User: How can a small protein grip a surface where nonpolar side chains lie among long, positively charged arginines? That is the problem at this site on a MarR family DNA-binding transcriptional regulator.

Target: MTTPEQPLEPMSPHEEALVRELARVMLVLPRAVDADMMREQRLPLSEYTTLMHLSEAADRRMRMSELASVCNLSLSGMTRIVARLETQGLVGRERCAEDARGWNAVLTDQGLARLQEAWPAHLASVRRHVLDHVDADDLTRLLGVMRRIAT

Starting minibinder: HKKKKHKLSKKDLEEIGVSVFWEIIEGMDPEKDDLADVLKEAKKRFEAKVKEEAADEEDEEEEEFIQEVFQELLEDIEEEYYRRKAEAERQ

Expert: It has to reconcile burying nonpolar surface with satisfying polar groups. At the start, binder helix 1 lies against the target's Leu75, Thr79, Val82, Ala83 and Trp103 and reaches its Arg101 loop. Helix 2 also meets Arg101, while helix 3 faces the target's Ser76, Arg80, Arg84 and Thr87. All structures and binding effects here are a prediction model's estimates, not measurements.

User: What does the replacement D76H do in helix 3?

Expert: It is predicted to diminish binding. Binder Asp76 hydrogen-bonds to target Ser76 and forms a salt bridge with target Arg80. Histidine leaves the complex without a reliable placement, perhaps because its ring fits that polar spot poorly.

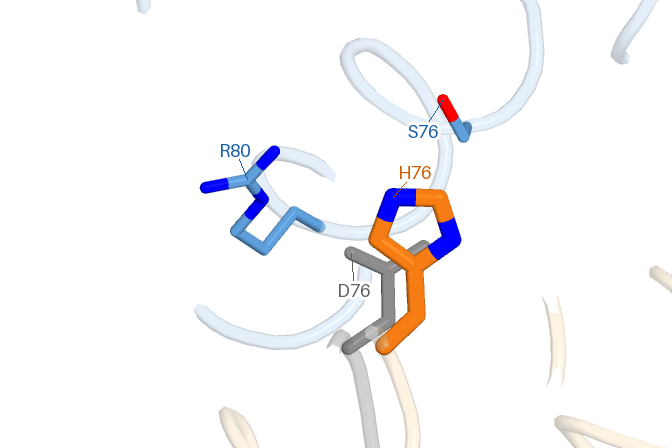
D76H beside target Ser76 and Arg80, with the old side chain gray, the new one orange and target residues blue. Only one of the repeated predictions is pictured each time, with dashes for its possible hydrogen bonds; only those that persist from model to model count as bonds in the text.

User: And R84L, further along that helix?

Expert: This design underperforms in silico. Binder Arg84 only grazes the target's Ala83, Glu86 and Thr87, and such faint contacts do not explain why leucine makes the binding mode uncertain.

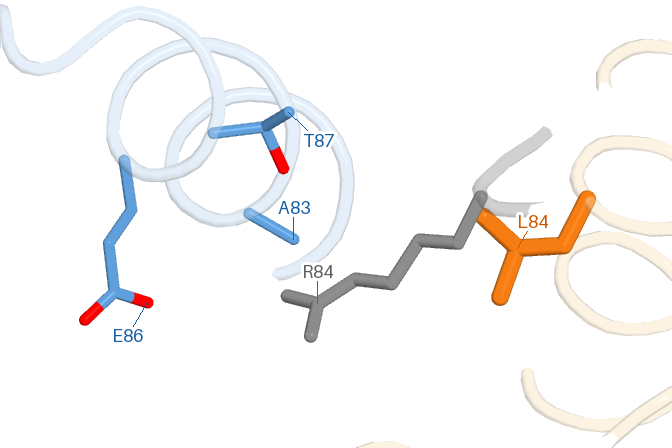
R84L near target Ala83, Glu86 and Thr87.

User: What about reversing a charge in helix 2 with E47K?

Expert: Predicted binding is essentially unchanged. Neither glutamate nor lysine keeps a lasting contact with the target, so the starting design remains the running best.

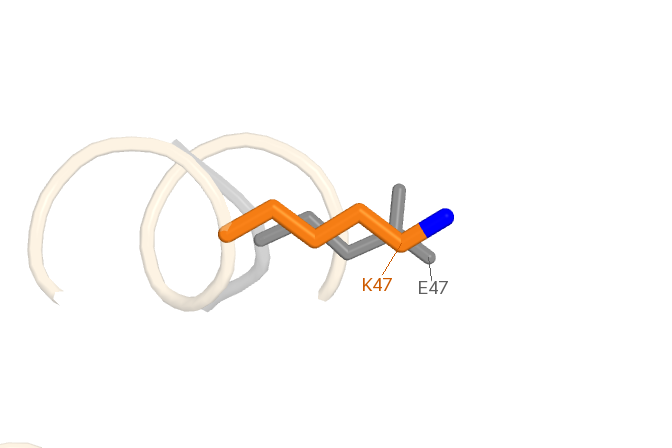
E47K, with no target residue close enough to show.

User: How does D76N compare?

Expert: It outperforms the start in silico and becomes the running best. Asn76 gives up the salt bridge but still rests against target Arg80, and it hydrogen-bonds to both the side chain and backbone of target Ser76. An amide can donate as well as accept hydrogen bonds, which may suit this spot.

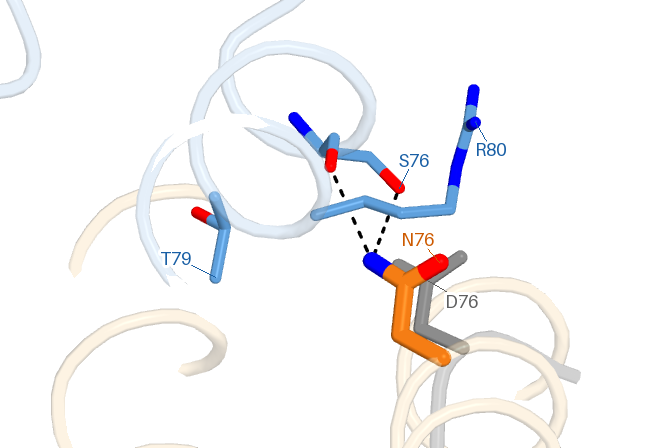
D76N with target Ser76, Thr79 and Arg80.

User: Suppose F21I, W22V and E53A come together?

Expert: They are predicted to diminish binding sharply, and no dependable arrangement emerges. Binder Phe21 and Trp22 cover the target's Thr79 and Ala83, with Trp22 also reaching Val82, Arg93 and Trp103, while binder Glu53 pairs with target Arg101. Losing aromatic surface or that charge pair could matter, but the effects cannot be separated.

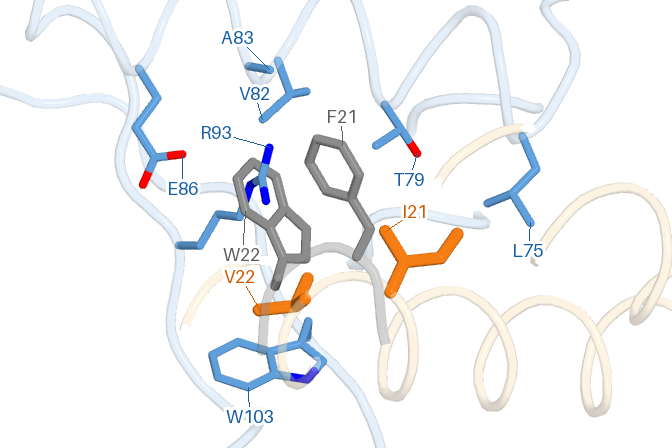
W22V and F21I facing target Thr79, Val82, Ala83, Arg93 and Trp103.

User: What does E15D do in helix 1?

Expert: It underperforms in silico, leaving the binder's placement unclear. Binder Glu15 forms salt bridges with the target's Arg63 and Arg101, despite the like-charged Asp99 nearby. Aspartate keeps the charge but may lack the reach.

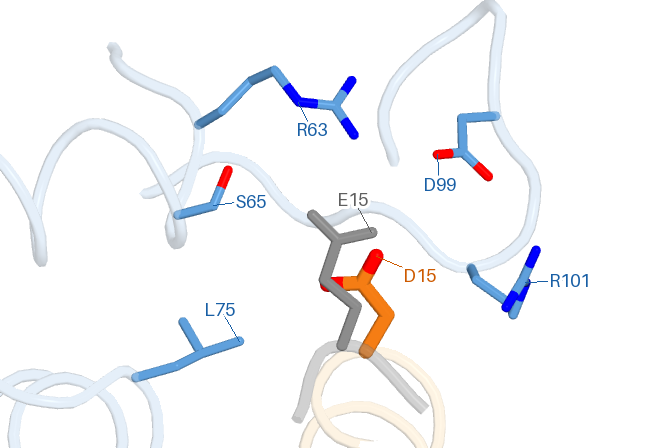
E15D among target Arg63, Asp99 and Arg101.

User: And its neighbor, with E14V?

Expert: Predicted binding falls steeply, with no trustworthy docking. Binder Glu14 merely brushes target Leu75, which does not account for so large an effect. Valine's low helix propensity is one possible cause.

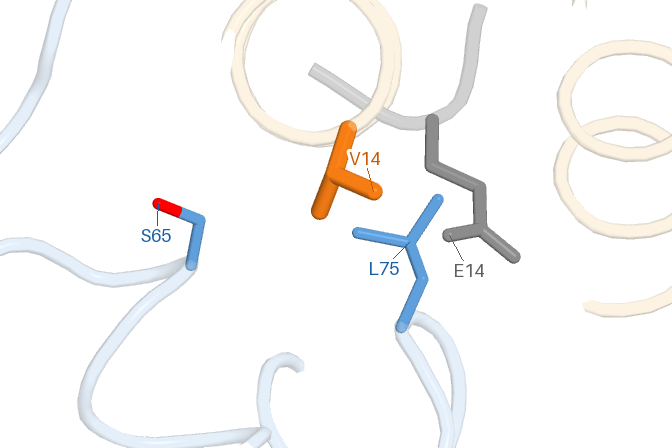
E14V near target Ser65 and Leu75.

User: What happens a helical turn away, with V18M?

Expert: This replacement is predicted to boost binding and joins the running best. Binder Val18 touches only target Leu75, whereas methionine also reaches Met64 and Trp103. Its long, flexible side chain presumably fills this nonpolar patch better, even though the salt bridges from binder Glu15 to target Arg63 and binder Glu23 to target Arg95 disappear.

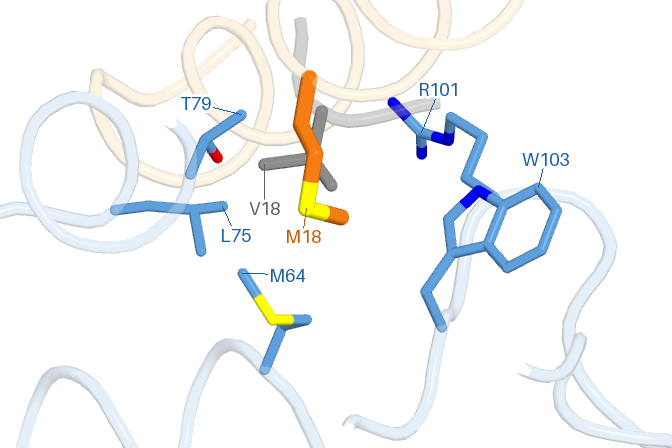
V18M among target Met64, Leu75 and Trp103.

User: How do D12Q, E14F and E72L fare together?

Expert: They underperform badly in silico. In the running best, binder Asp12 has a backbone hydrogen bond with target Arg101, Glu14 rests on target Leu75, and Glu72 on target Ser76. With these acids gone the binding mode is unresolved, and no single replacement can be blamed.

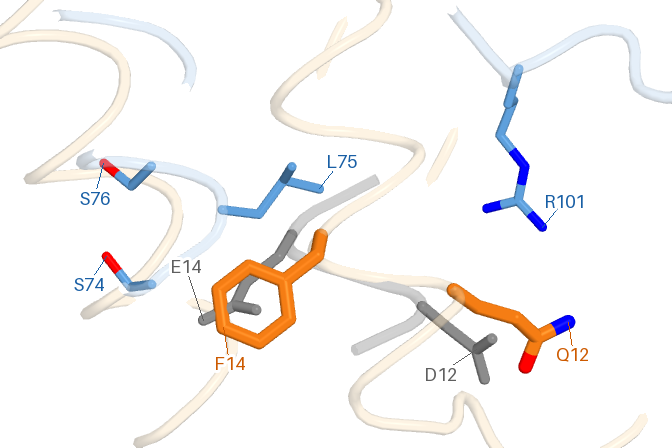
E14F and D12Q, overlaid on the earlier design's pose, near target Leu75 and Arg101.

User: What if N76D restores the aspartate?

Expert: That is predicted to diminish binding. The salt bridge with target Arg80 returns, but the hydrogen bond to the target's Ser76 backbone goes, as does binder Asp12's bond to target Arg101. The amide's hydrogen bonding again seems worth more than the charge, so Asn76 stays.

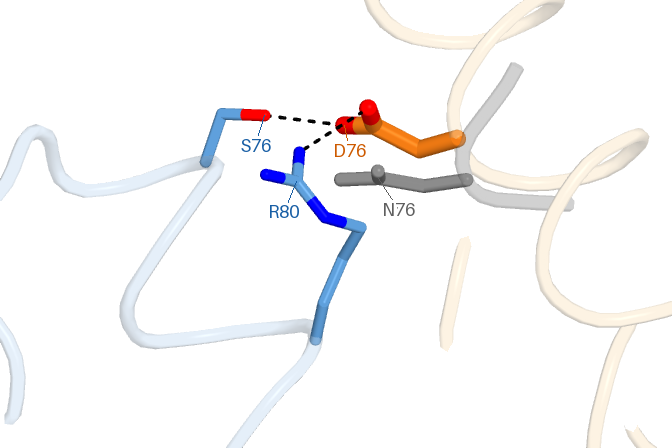
N76D beside target Ser76 and Arg80.

User: What about D12E?

Expert: It performs about equally in silico and is not carried forward. Binder Glu12 trades the backbone hydrogen bond with target Arg101 for a salt bridge to the same residue, apparently an even exchange.

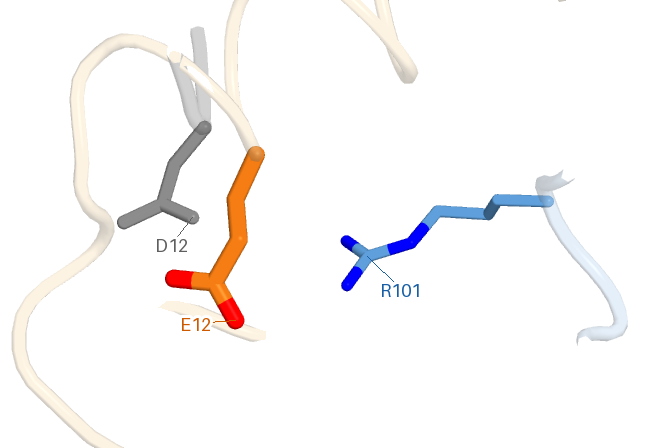
D12E beside target Arg101.

User: And E15W?

Expert: It is predicted to diminish binding greatly. Binder Glu15 now leans on target Leu75, and with tryptophan the complex has no convincing geometry. A bulky, uncharged ring may be hard to accommodate beside the target's Arg101 loop.

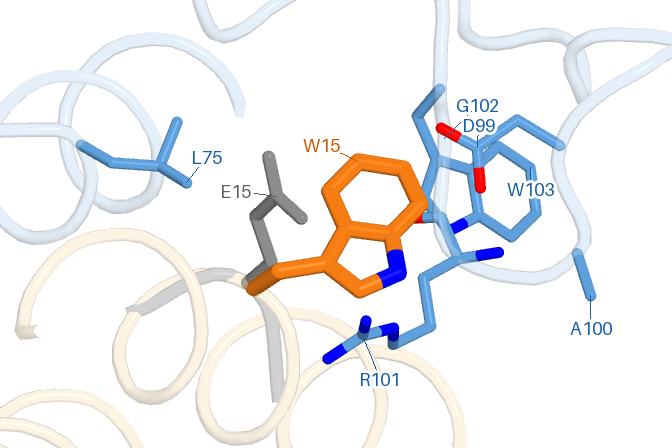
E15W, overlaid on the earlier design's pose, near target Leu75, Asp99 and Arg101.

User: What does W22N do?

Expert: This design underperforms heavily in silico and finds no reliable fit. Binder Trp22 spans the target's Thr79, Val82, Ala83, Arg93 and Trp103, a largely nonpolar surface that small, polar asparagine probably cannot cover.

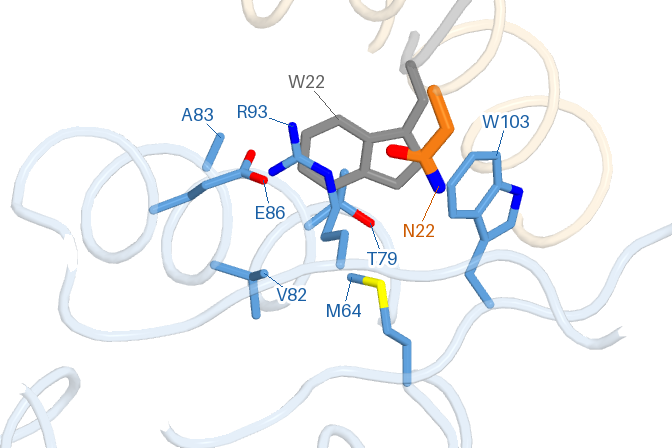
W22N facing target Thr79, Val82, Ala83, Arg93 and Trp103.

User: And W22F at the same position?

Expert: Phenylalanine is predicted to boost binding and enters the running best. It keeps the target's Thr79, Arg93 and Trp103 as partners, and exchanges Val82 and Ala83 for Met64. The smaller aromatic ring may seat more comfortably, although binder Glu26 loses a salt bridge to target Arg93 and binder Asp12 its hydrogen bond to target Arg101.

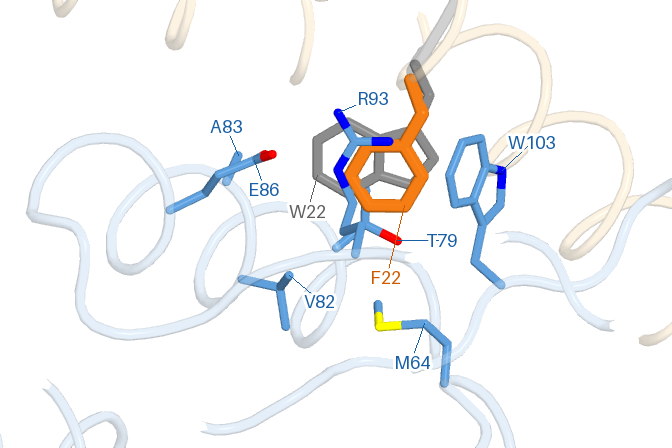
W22F among target Met64, Thr79, Arg93 and Trp103.

User: How does R84H fare?

Expert: It underperforms in silico. Binder Arg84 skims the target's Ala83 and Thr87, and histidine skims only Thr87. Salt bridges appear elsewhere, but binder Arg83 loses its hydrogen bond to target Thr87, so the cost may be indirect.

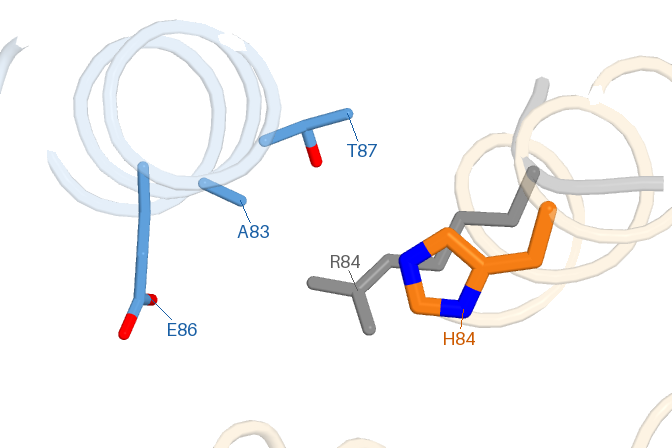
R84H near target Ala83, Glu86 and Thr87.

User: What about M18L, E72N and R83Q combined?

Expert: Together they are predicted to diminish binding substantially. Binder Leu18 keeps the target's Met64, Leu75 and Trp103 but loses methionine's contact with Thr79. Binder Asn72, like the glutamate, hardly meets target Ser76, and binder Gln83 lacks arginine's hydrogen bond to target Thr87. Binder Phe22 also slips off target Trp103. No replacement is isolated as the cause.

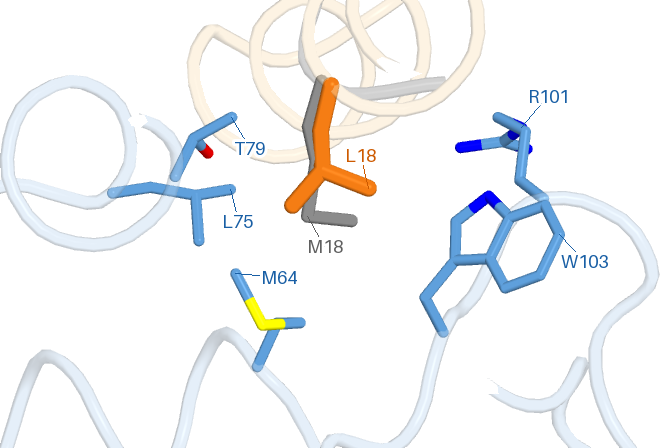
M18L among target Met64, Leu75, Thr79 and Trp103.

User: And I25T, E80L and E87I?

Expert: This design outperforms the running best in silico and takes its place. The original binder residues make little or no contact. Now Thr25 hydrogen-bonds to target Arg93, Leu80 sits against target Ala83, and Ile87 against target Thr87. Binder Phe22 also gains a backbone hydrogen bond with Arg93. Matching polarity along the interface's edge plausibly helps, but the credit is shared.

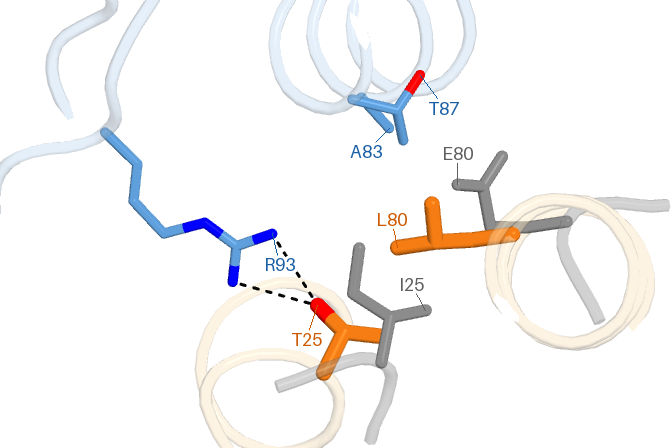
E80L and I25T with target Ala83, Thr87 and Arg93.

User: What does the charge reversal R83E do?

Expert: It is predicted to diminish binding. Binder Arg83 lies against the target's Arg84 and Thr87 despite the like charge. Glutamate scarcely reaches either, and binder Ile87 loses target Thr87 too. Arginine's long reach seems to outweigh the repulsion.

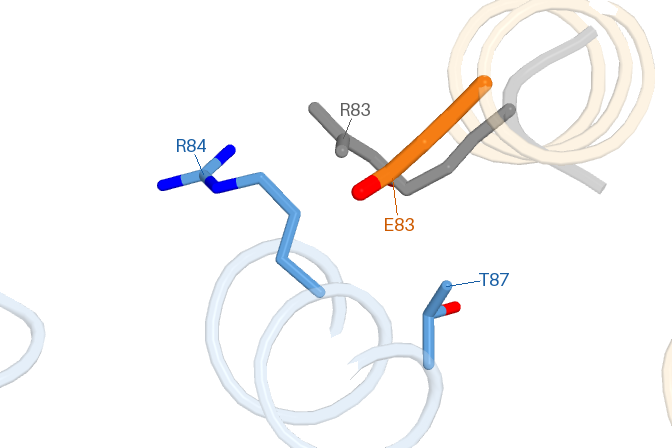
R83E near target Arg84 and Thr87.

User: Which design is best overall?

Expert: The one carrying V18M, W22F, I25T, D76N, E80L and E87I. It far outperforms the start in silico, with a confidently predicted interface.

Final sequence: HKKKKHKLSKKDLEEIGMSVFFEITEGMDPEKDDLADVLKEAKKRFEAKVKEEAADEEDEEEEEFIQEVFQELLENIEELYYRRKAIAERQ

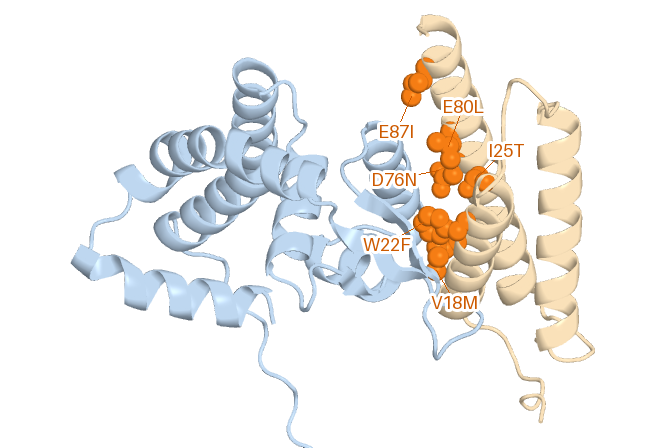
The final complex, with the target pale blue, the binder pale orange and side chains that differ from the start as orange spheres.

User: So what does this target want from a binder?

Expert: The predictions favor a nonpolar center on binder helix 1: flexible Met18 against the target's Met64, Leu75 and Trp103, aromatic Phe22 against its Met64, Thr79, Val82, Arg93 and Trp103, and Phe21 over its Thr79 and Ala83. Around that center, binder Asp12, Glu15 and Glu53 pair with target Arg101, Glu23 with target Arg95, and Glu79 with target Arg80.

At binder position 76 they favor a neutral amide that hydrogen-bonds to the target's Ser76 and Arg80. Binder Thr25, Leu80 and Ile87 are favored as a group, giving target Arg93 a polar partner and covering the target's Ala83 and Thr87.

They disfavor a small polar residue at binder position 22, aspartate or tryptophan at 15, valine at 14, and histidine or aspartate at 76. They also favor keeping the binder's Arg83 and Arg84: in these models, an opposite charge is no substitute for a side chain that fits.